User: The target is a response regulator receiver domain-containing protein from Alphaproteobacteria.

Target sequence: MDMCDLVEEAGFEAVLARDADHAIAILTGRLDITIVFTDIDMPGSMNGLKLAAAIRERWPPIEIIITTAGLAPDLSSLPARAIFLPKPLVPDDAIRTLQTLAP

Starting minibinder: MSKPAYKLSIHKDEDYIDIFIFERNKKSKYENSYMPFKWLRIKKDGKVDLYYPDIEKGEWEKEKTLTIEEAIEFIKSL

The two are predicted to dock like this:
Amino acid sequence: MDMCDLVEEAGFEAVLARDADHAIAILTGRLDITIVFTDIDMPGSMNGLKLAAAIRERWPPIEIIITTAGLAPDLSSLPARAIFLPKPLVPDDAIRTLQTLAP
Amino acid sequence: MSKPAYKLSIHKDEDYIDIFIFERNKKSKYENSYMPFKWLRIKKDGKVDLYYPDIEKGEWEKEKTLTIEEAIEFIKSL
Repeated sequence: MDMCDLVEEAGFEAVLARDADHAIAILTGRLDITIVFTDIDMPGSMNGLKLAAAIRERWPPIEIIITTAGLAPDLSSLPARAIFLPKPLVPDDAIRTLQTLAP
Repeated sequence: MSKPAYKLSIHKDEDYIDIFIFERNKKSKYENSYMPFKWLRIKKDGKVDLYYPDIEKGEWEKEKTLTIEEAIEFIKSL
């Protein structure tokens, strides 16, 4: 089961971004995105933590889930209200987290 | 199953309380599809900033500042 399947099983439309710059472009054009799920190590001009900070600043209502296979970040490095889910993702936990964050 | 027409998400920060209001997207086949409707920011001075989503810009814009009483009446009207 991939991430898109998990997101759709949780009751959301899955929208894929290839990197942080693409994610910003999508968010600028779509206000119906309410949750951003990002890996810390993304390709492009900024990593997932910098992406999350930019999103919190521009679109405060958006909920942010950060995941990584690497070391968990310090809480002080996370944007406000961001949720951290360590990899490997447990499908039922990921779905419950998405459903809890549904507005 | 009936999903509510409006949902509120309330978050307290050190300096303010944010109330995010979402409206159900009835056109979507996805059951958890909501659109941003309004955002109220309650500040320490007791005034409430009201924001709306500018669909064309994809950004939130400040509409006006309300008193607490006006904000309560707005929420009750939903």

Reply: All structures and binding changes described here are predictions, not measurements.

User: The first step is Phe22Met/Tyr34Phe, in the binder's second and third strands. What happens?

Reply: The starting design has no reliable placement on the target, so neither residue has contacts to describe. Predicted binding hardly changes. The variant cannot be placed either, and the start remains the incumbent.

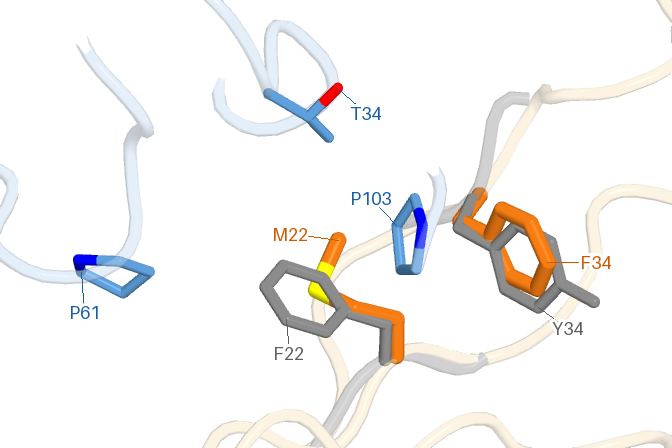
Phe22Met/Tyr34Phe near target Thr34, Pro61 and Pro103, with old side chains gray, new ones orange and target residues blue. The close-ups each come from a single predicted structure, whose polar contacts are dashed; the description keeps to bonds found in a majority of the models.

User: What about Pro36Leu, in the third strand of that unplaced binder?

Reply: It is predicted to improve binding greatly and becomes the incumbent. Leu36 forms a backbone-to-backbone hydrogen bond with target Leu31 and rests against target Ile62. Proline lacks an amide hydrogen and suits strands poorly, so leucine probably frees the backbone to pair while adding hydrophobic contact.

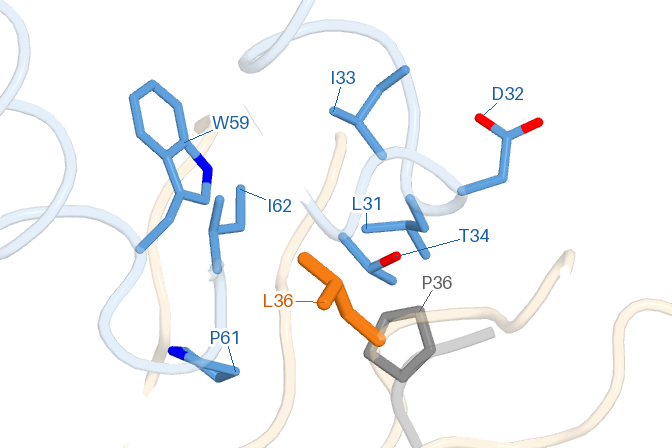
Pro36Leu with target residues including Leu31 and Ile62.

User: And His11Asp/Pro53Asp/Gly58Gln, in strands one, four and five?

Reply: Binder His11 touches and hydrogen-bonds to target Arg81, Pro53 meets target Leu31, and Gly58 makes a backbone hydrogen bond to target Arg58. The modelled interaction gets much weaker, so the incumbent stays. No dependable binding mode remains. Charge beside the target's Leu31 may be costly, but no swap is isolated.

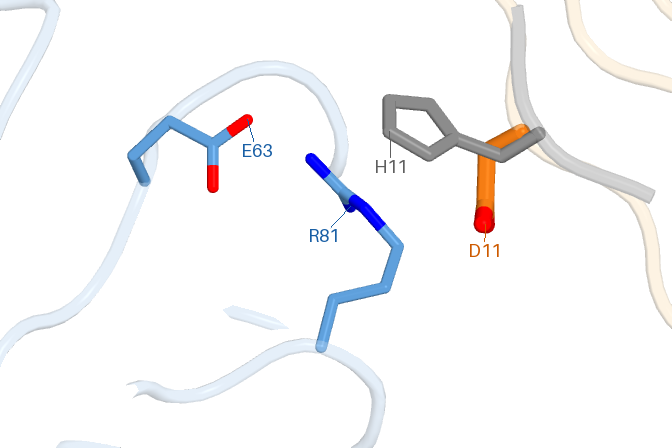
His11Asp, overlaid on the earlier design's pose, near target Glu63 and Arg81.

User: What does Trp60Phe do in strand five?

Reply: The tryptophan lies against target Trp59, Pro60 and Pro61. The swap is computed to be favorable and is kept. Phe60 retains those contacts and adds a backbone hydrogen bond with target Arg58, while binder Phe20 and Glu59 reach target Arg81 and Arg58, respectively. The smaller ring may let the surfaces settle closer.

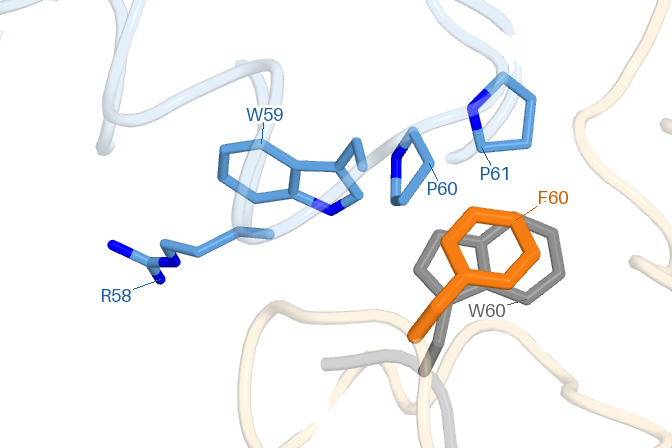
Trp60Phe beside target Arg58, Trp59, Pro60 and Pro61.

User: How does Lys7Arg/Asn32Tyr/Glu59Arg fare?

Reply: Lys7, in strand one, touches target Pro103 and hydrogen-bonds to its backbone. Loop residue Asn32 bonds to the target backbone at Ala10 and Gly11 and contacts Phe12 and Ala102. Glu59, in strand five, meets target Arg58. The modelled interaction gets stronger, and all three swaps carry forward.

Tyr32 keeps the Gly11 bond and spreads over target Ala10, Gly11, Phe12, Gln99 and Ala102, and binder Glu31 also bonds to Gly11. Both arginines retain their predecessors' packing. Broader coverage and positive charge near target Glu57 could each help.

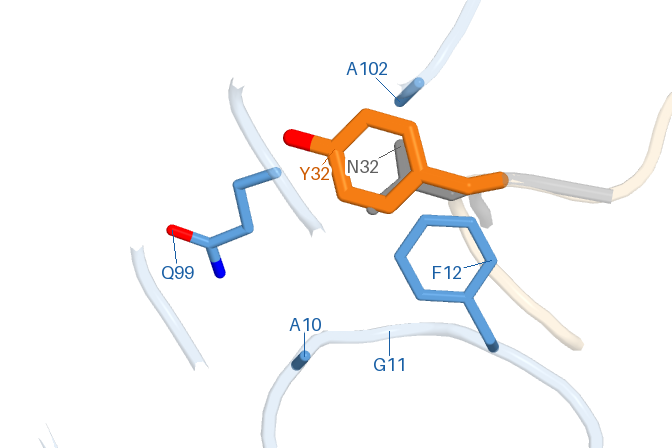
Asn32Tyr among target Ala10, Gly11, Phe12, Gln99 and Ala102.

User: What about Ser9Lys/Met35Tyr?

Reply: Ser9, in strand one, has no lasting contact, and Met35, in strand three, leans on target Leu31 and Asp32. The pair is predicted to improve binding and joins the incumbent. Lys9 forms a salt bridge with target Glu63, hydrogen-bonds to the target's Leu101 backbone and touches its Pro103. Tyr35 keeps methionine's partners. Lysine's reach and charge offer a plausible explanation, though neither swap is tested alone.

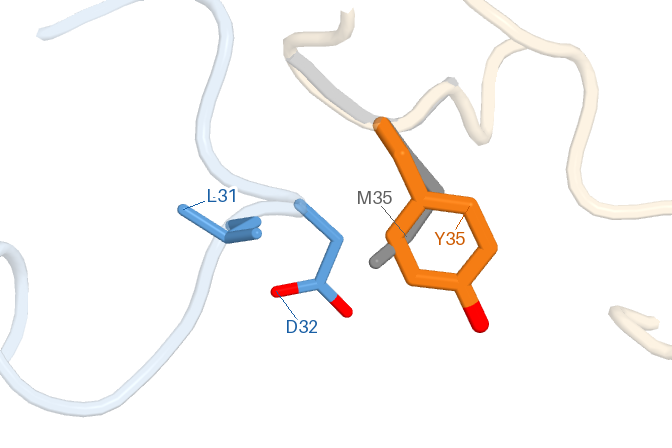
Met35Tyr beside target Leu31 and Asp32.

User: And Arg7Trp?

Reply: In the incumbent, Arg7 touches target Pro103 and hydrogen-bonds to its backbone. The swap is computed to be unfavorable and is dropped. Trp7 still touches Pro103 but loses the bond, and binder Lys9 loses its contact there. A flexible, positive donor probably suits the end of the target chain better.

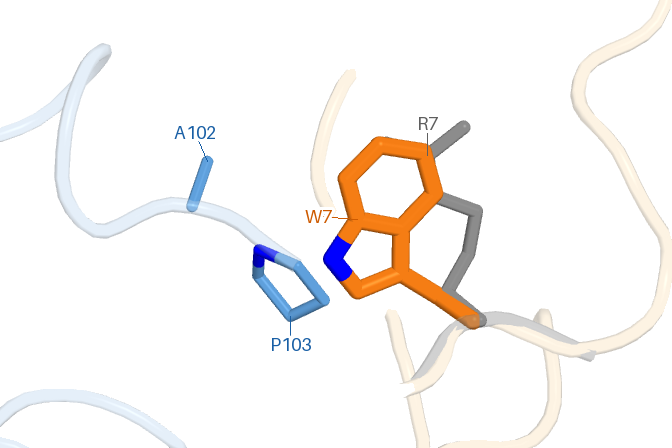
Arg7Trp near target Ala102 and Pro103.

User: What happens with Glu31Pro, in the loop?

Reply: Glu31 pairs its backbone with target Gly11. Predicted binding stays level, and the incumbent stands. Proline gives up the bond but touches Gly11, as binder Tyr30 now does, which may compensate.

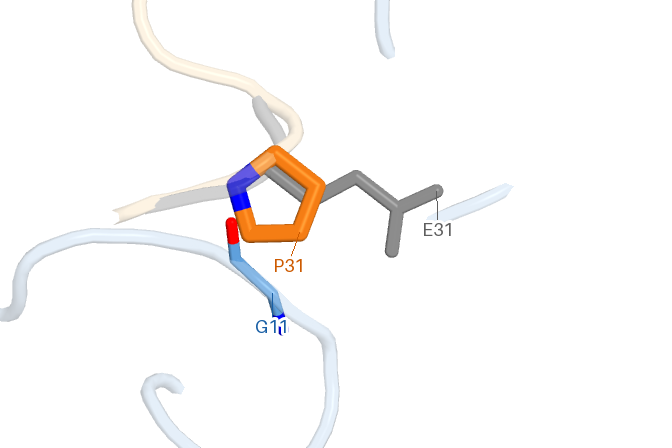
Glu31Pro beside target Gly11.

User: How about Tyr30Asn/Tyr32Val/Phe60Val?

Reply: Loop residue Tyr30 covers target Glu8, Phe12 and Glu13, Tyr32 covers the patch around target Gly11, and Phe60 meets target Trp59 through Pro61. This step is predicted to impair binding severely and is discarded. Asn30 and Val32 hold no stable contacts, and Val60 keeps its backbone bond but loses target Pro61. Binder Arg7 and Glu31 also lose hydrogen bonds. Despite gains elsewhere, removing three rings together probably strips away too much packing.

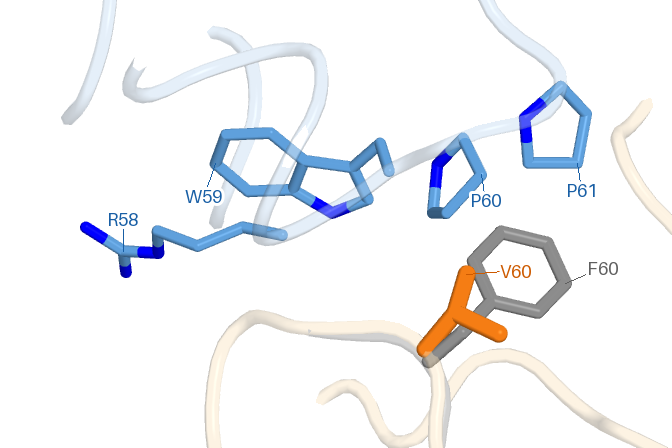
Phe60Val beside target Arg58, Trp59, Pro60 and Pro61.

User: And Phe20Tyr/Tyr32Asn?

Reply: Phe20, in strand two, contacts target Pro60, Pro61 and Arg81, and Tyr32 sits as before. The computed effect is about neutral, so neither swap is kept. Tyr20 adds a hydrogen bond to target Arg81, while Asn32 loses target Gln99 but regains its bond to Ala10. Gains and losses may cancel.

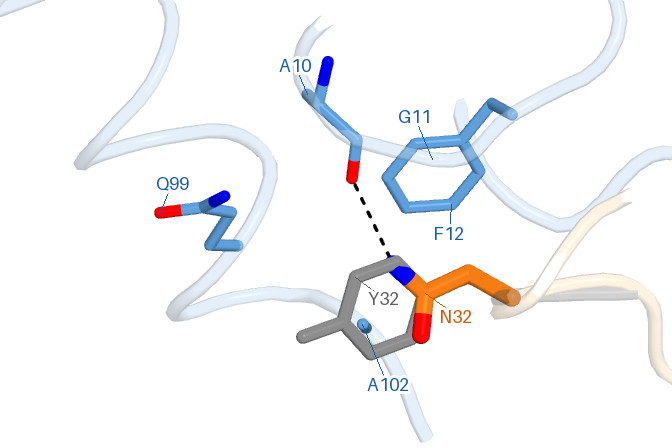
Tyr32Asn among target Ala10, Gly11, Phe12, Gln99 and Ala102.

User: What does Thr65Ile do?

Reply: Thr65, in strand five, has no persistent target contact. The modelled interaction is essentially unchanged, and the incumbent stays. Isoleucine finds no partner either, probably because the position lies outside the interface.

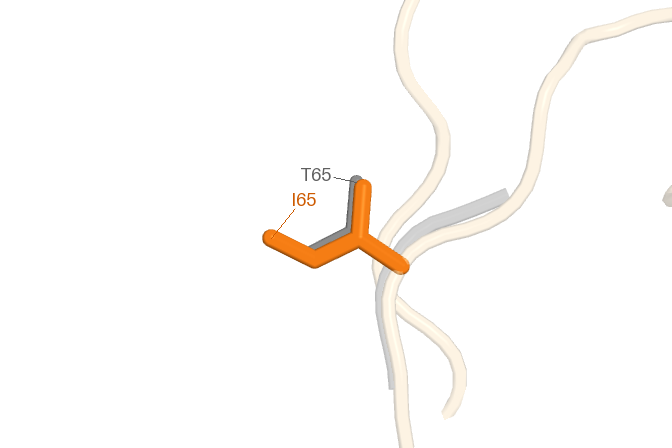
Thr65Ile, with no target residue close enough to draw.

User: What about Tyr30Asp/Lys62Ile?

Reply: Tyr30 rests on target Glu8, Phe12 and Glu13, while binder Lys62, in strand five, has no regular partner. The pair is computed to be unfavorable and is set aside. Asp30 only grazes target Gly11, the new isoleucine stays unengaged, and binder Glu31 loses its backbone bond. The contacts point toward the missing ring as the likelier cause.

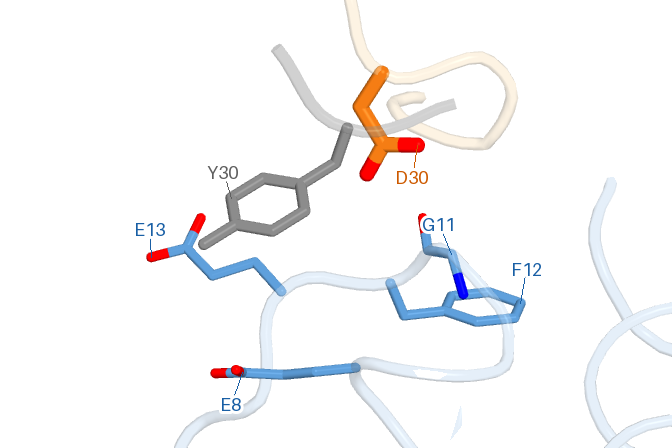
Tyr30Asp near target Glu8, Gly11, Phe12 and Glu13.

User: And His11Phe/Phe22Val/Tyr30Glu?

Reply: His11 touches target Arg81, Phe22 spans target Thr34, Pro61 and Pro103, and Tyr30 sits as before. The modelled interaction gets weaker, leaving the incumbent in place. Of those target partners, Phe11 keeps Arg81, Val22 only Pro103 and Glu30 only Phe12. Reduced packing at either of the latter two positions could explain it.

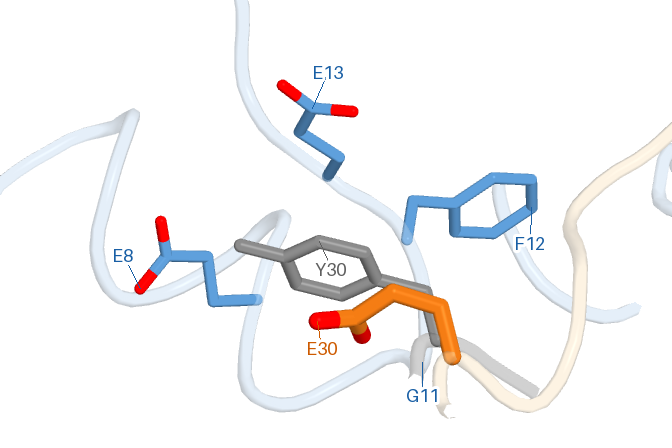
Tyr30Glu near target Glu8, Gly11, Phe12 and Glu13.

User: How does Phe20Lys/Tyr32Lys/Arg59Gln fare?

Reply: Phe20 lies on target Pro60, Pro61 and Arg81, Tyr32 covers its patch, and Arg59 forms a salt bridge with target Glu57. The step is predicted to impair binding and is not adopted. Lys20 sits near target Arg56 and Arg81, Lys32 loses target Ala10 and Gln99, and Gln59 lacks the bridge. Charge repulsion and lost contacts may both contribute.

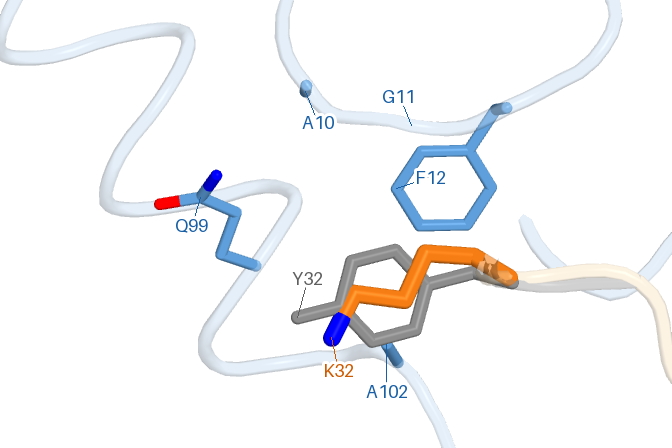
Tyr32Lys among target Ala10, Gly11, Phe12, Gln99 and Ala102.

User: What about Tyr34Phe/Tyr35Ile/Lys57Arg?

Reply: Tyr34 touches target Pro103, Tyr35 meets target Leu31 and Asp32, and loop residue Lys57 brushes target Arg58. Predicted binding is much the same, so the incumbent holds. Among these contacts only that with Asp32 disappears, which may explain the tolerance.

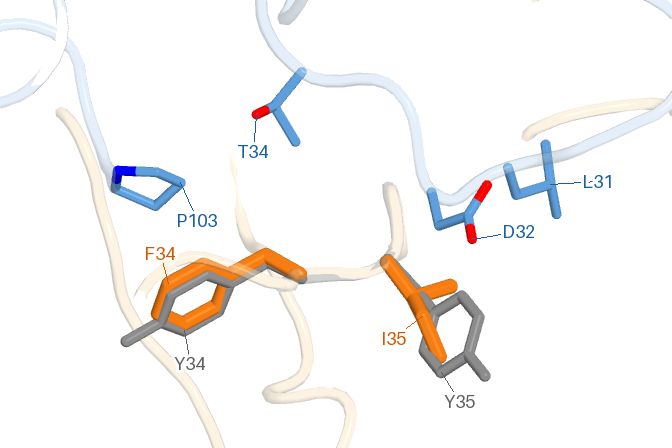
Tyr34Phe/Tyr35Ile near target Leu31, Asp32, Thr34 and Pro103.

User: And Tyr30Asp alone?

Reply: It replaces the ring lying on target Glu8, Phe12 and Glu13. The swap is computed to be unfavorable, so tyrosine stays. Asp30 hydrogen-bonds to the target's Glu13 backbone, but binder Glu31 and Tyr32 both lose their bonds to target Gly11. The ring probably seats the whole loop, and an acid may suit this acidic patch poorly.

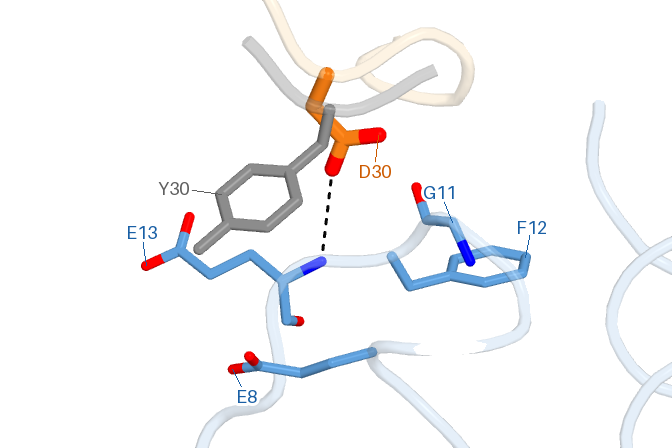
Tyr30Asp beside target Glu8, Gly11, Phe12 and Glu13.

User: Which design is best overall?

Reply: The incumbent carries Lys7Arg/Ser9Lys/Asn32Tyr/Met35Tyr/Pro36Leu/Glu59Arg/Trp60Phe. It is predicted to bind far better than the start, with a confidently modelled interface.

Its sequence: MSKPAYRLKIHKDEDYIDIFIFERNKKSKYEYSYYLFKWLRIKKDGKVDLYYPDIEKGRFEKEKTLTIEEAIEFIKSL

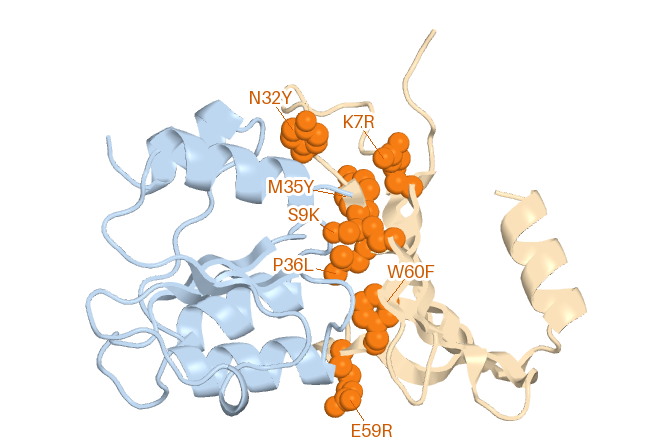
The final complex, with the target pale blue, the binder pale orange and side chains that differ from the start as orange spheres.

User: What does this target want from a binder?

Reply: The predictions favor backbone pairing with target Leu31, Gly11 and Arg58, supported by hydrophobic packing. On the binder, single swaps support leucine over proline at 36, phenylalanine over tryptophan at 60, tyrosine over aspartate at 30 and arginine over tryptophan at 7.

Combined steps suggest, less firmly, aromatic rings at 20 and 22 around target Pro61, and positive side chains at 9 and 59 facing target Glu63 and Glu57. Tyrosine suits binder position 32, though asparagine is tolerated alongside Tyr20, and positions 31, 34, 35 and 65 allow some variation.

The models disfavor acids at 30 and, tentatively, positive charge at 20, removing several interface rings at once, and the combination His11Asp/Pro53Asp/Gly58Gln.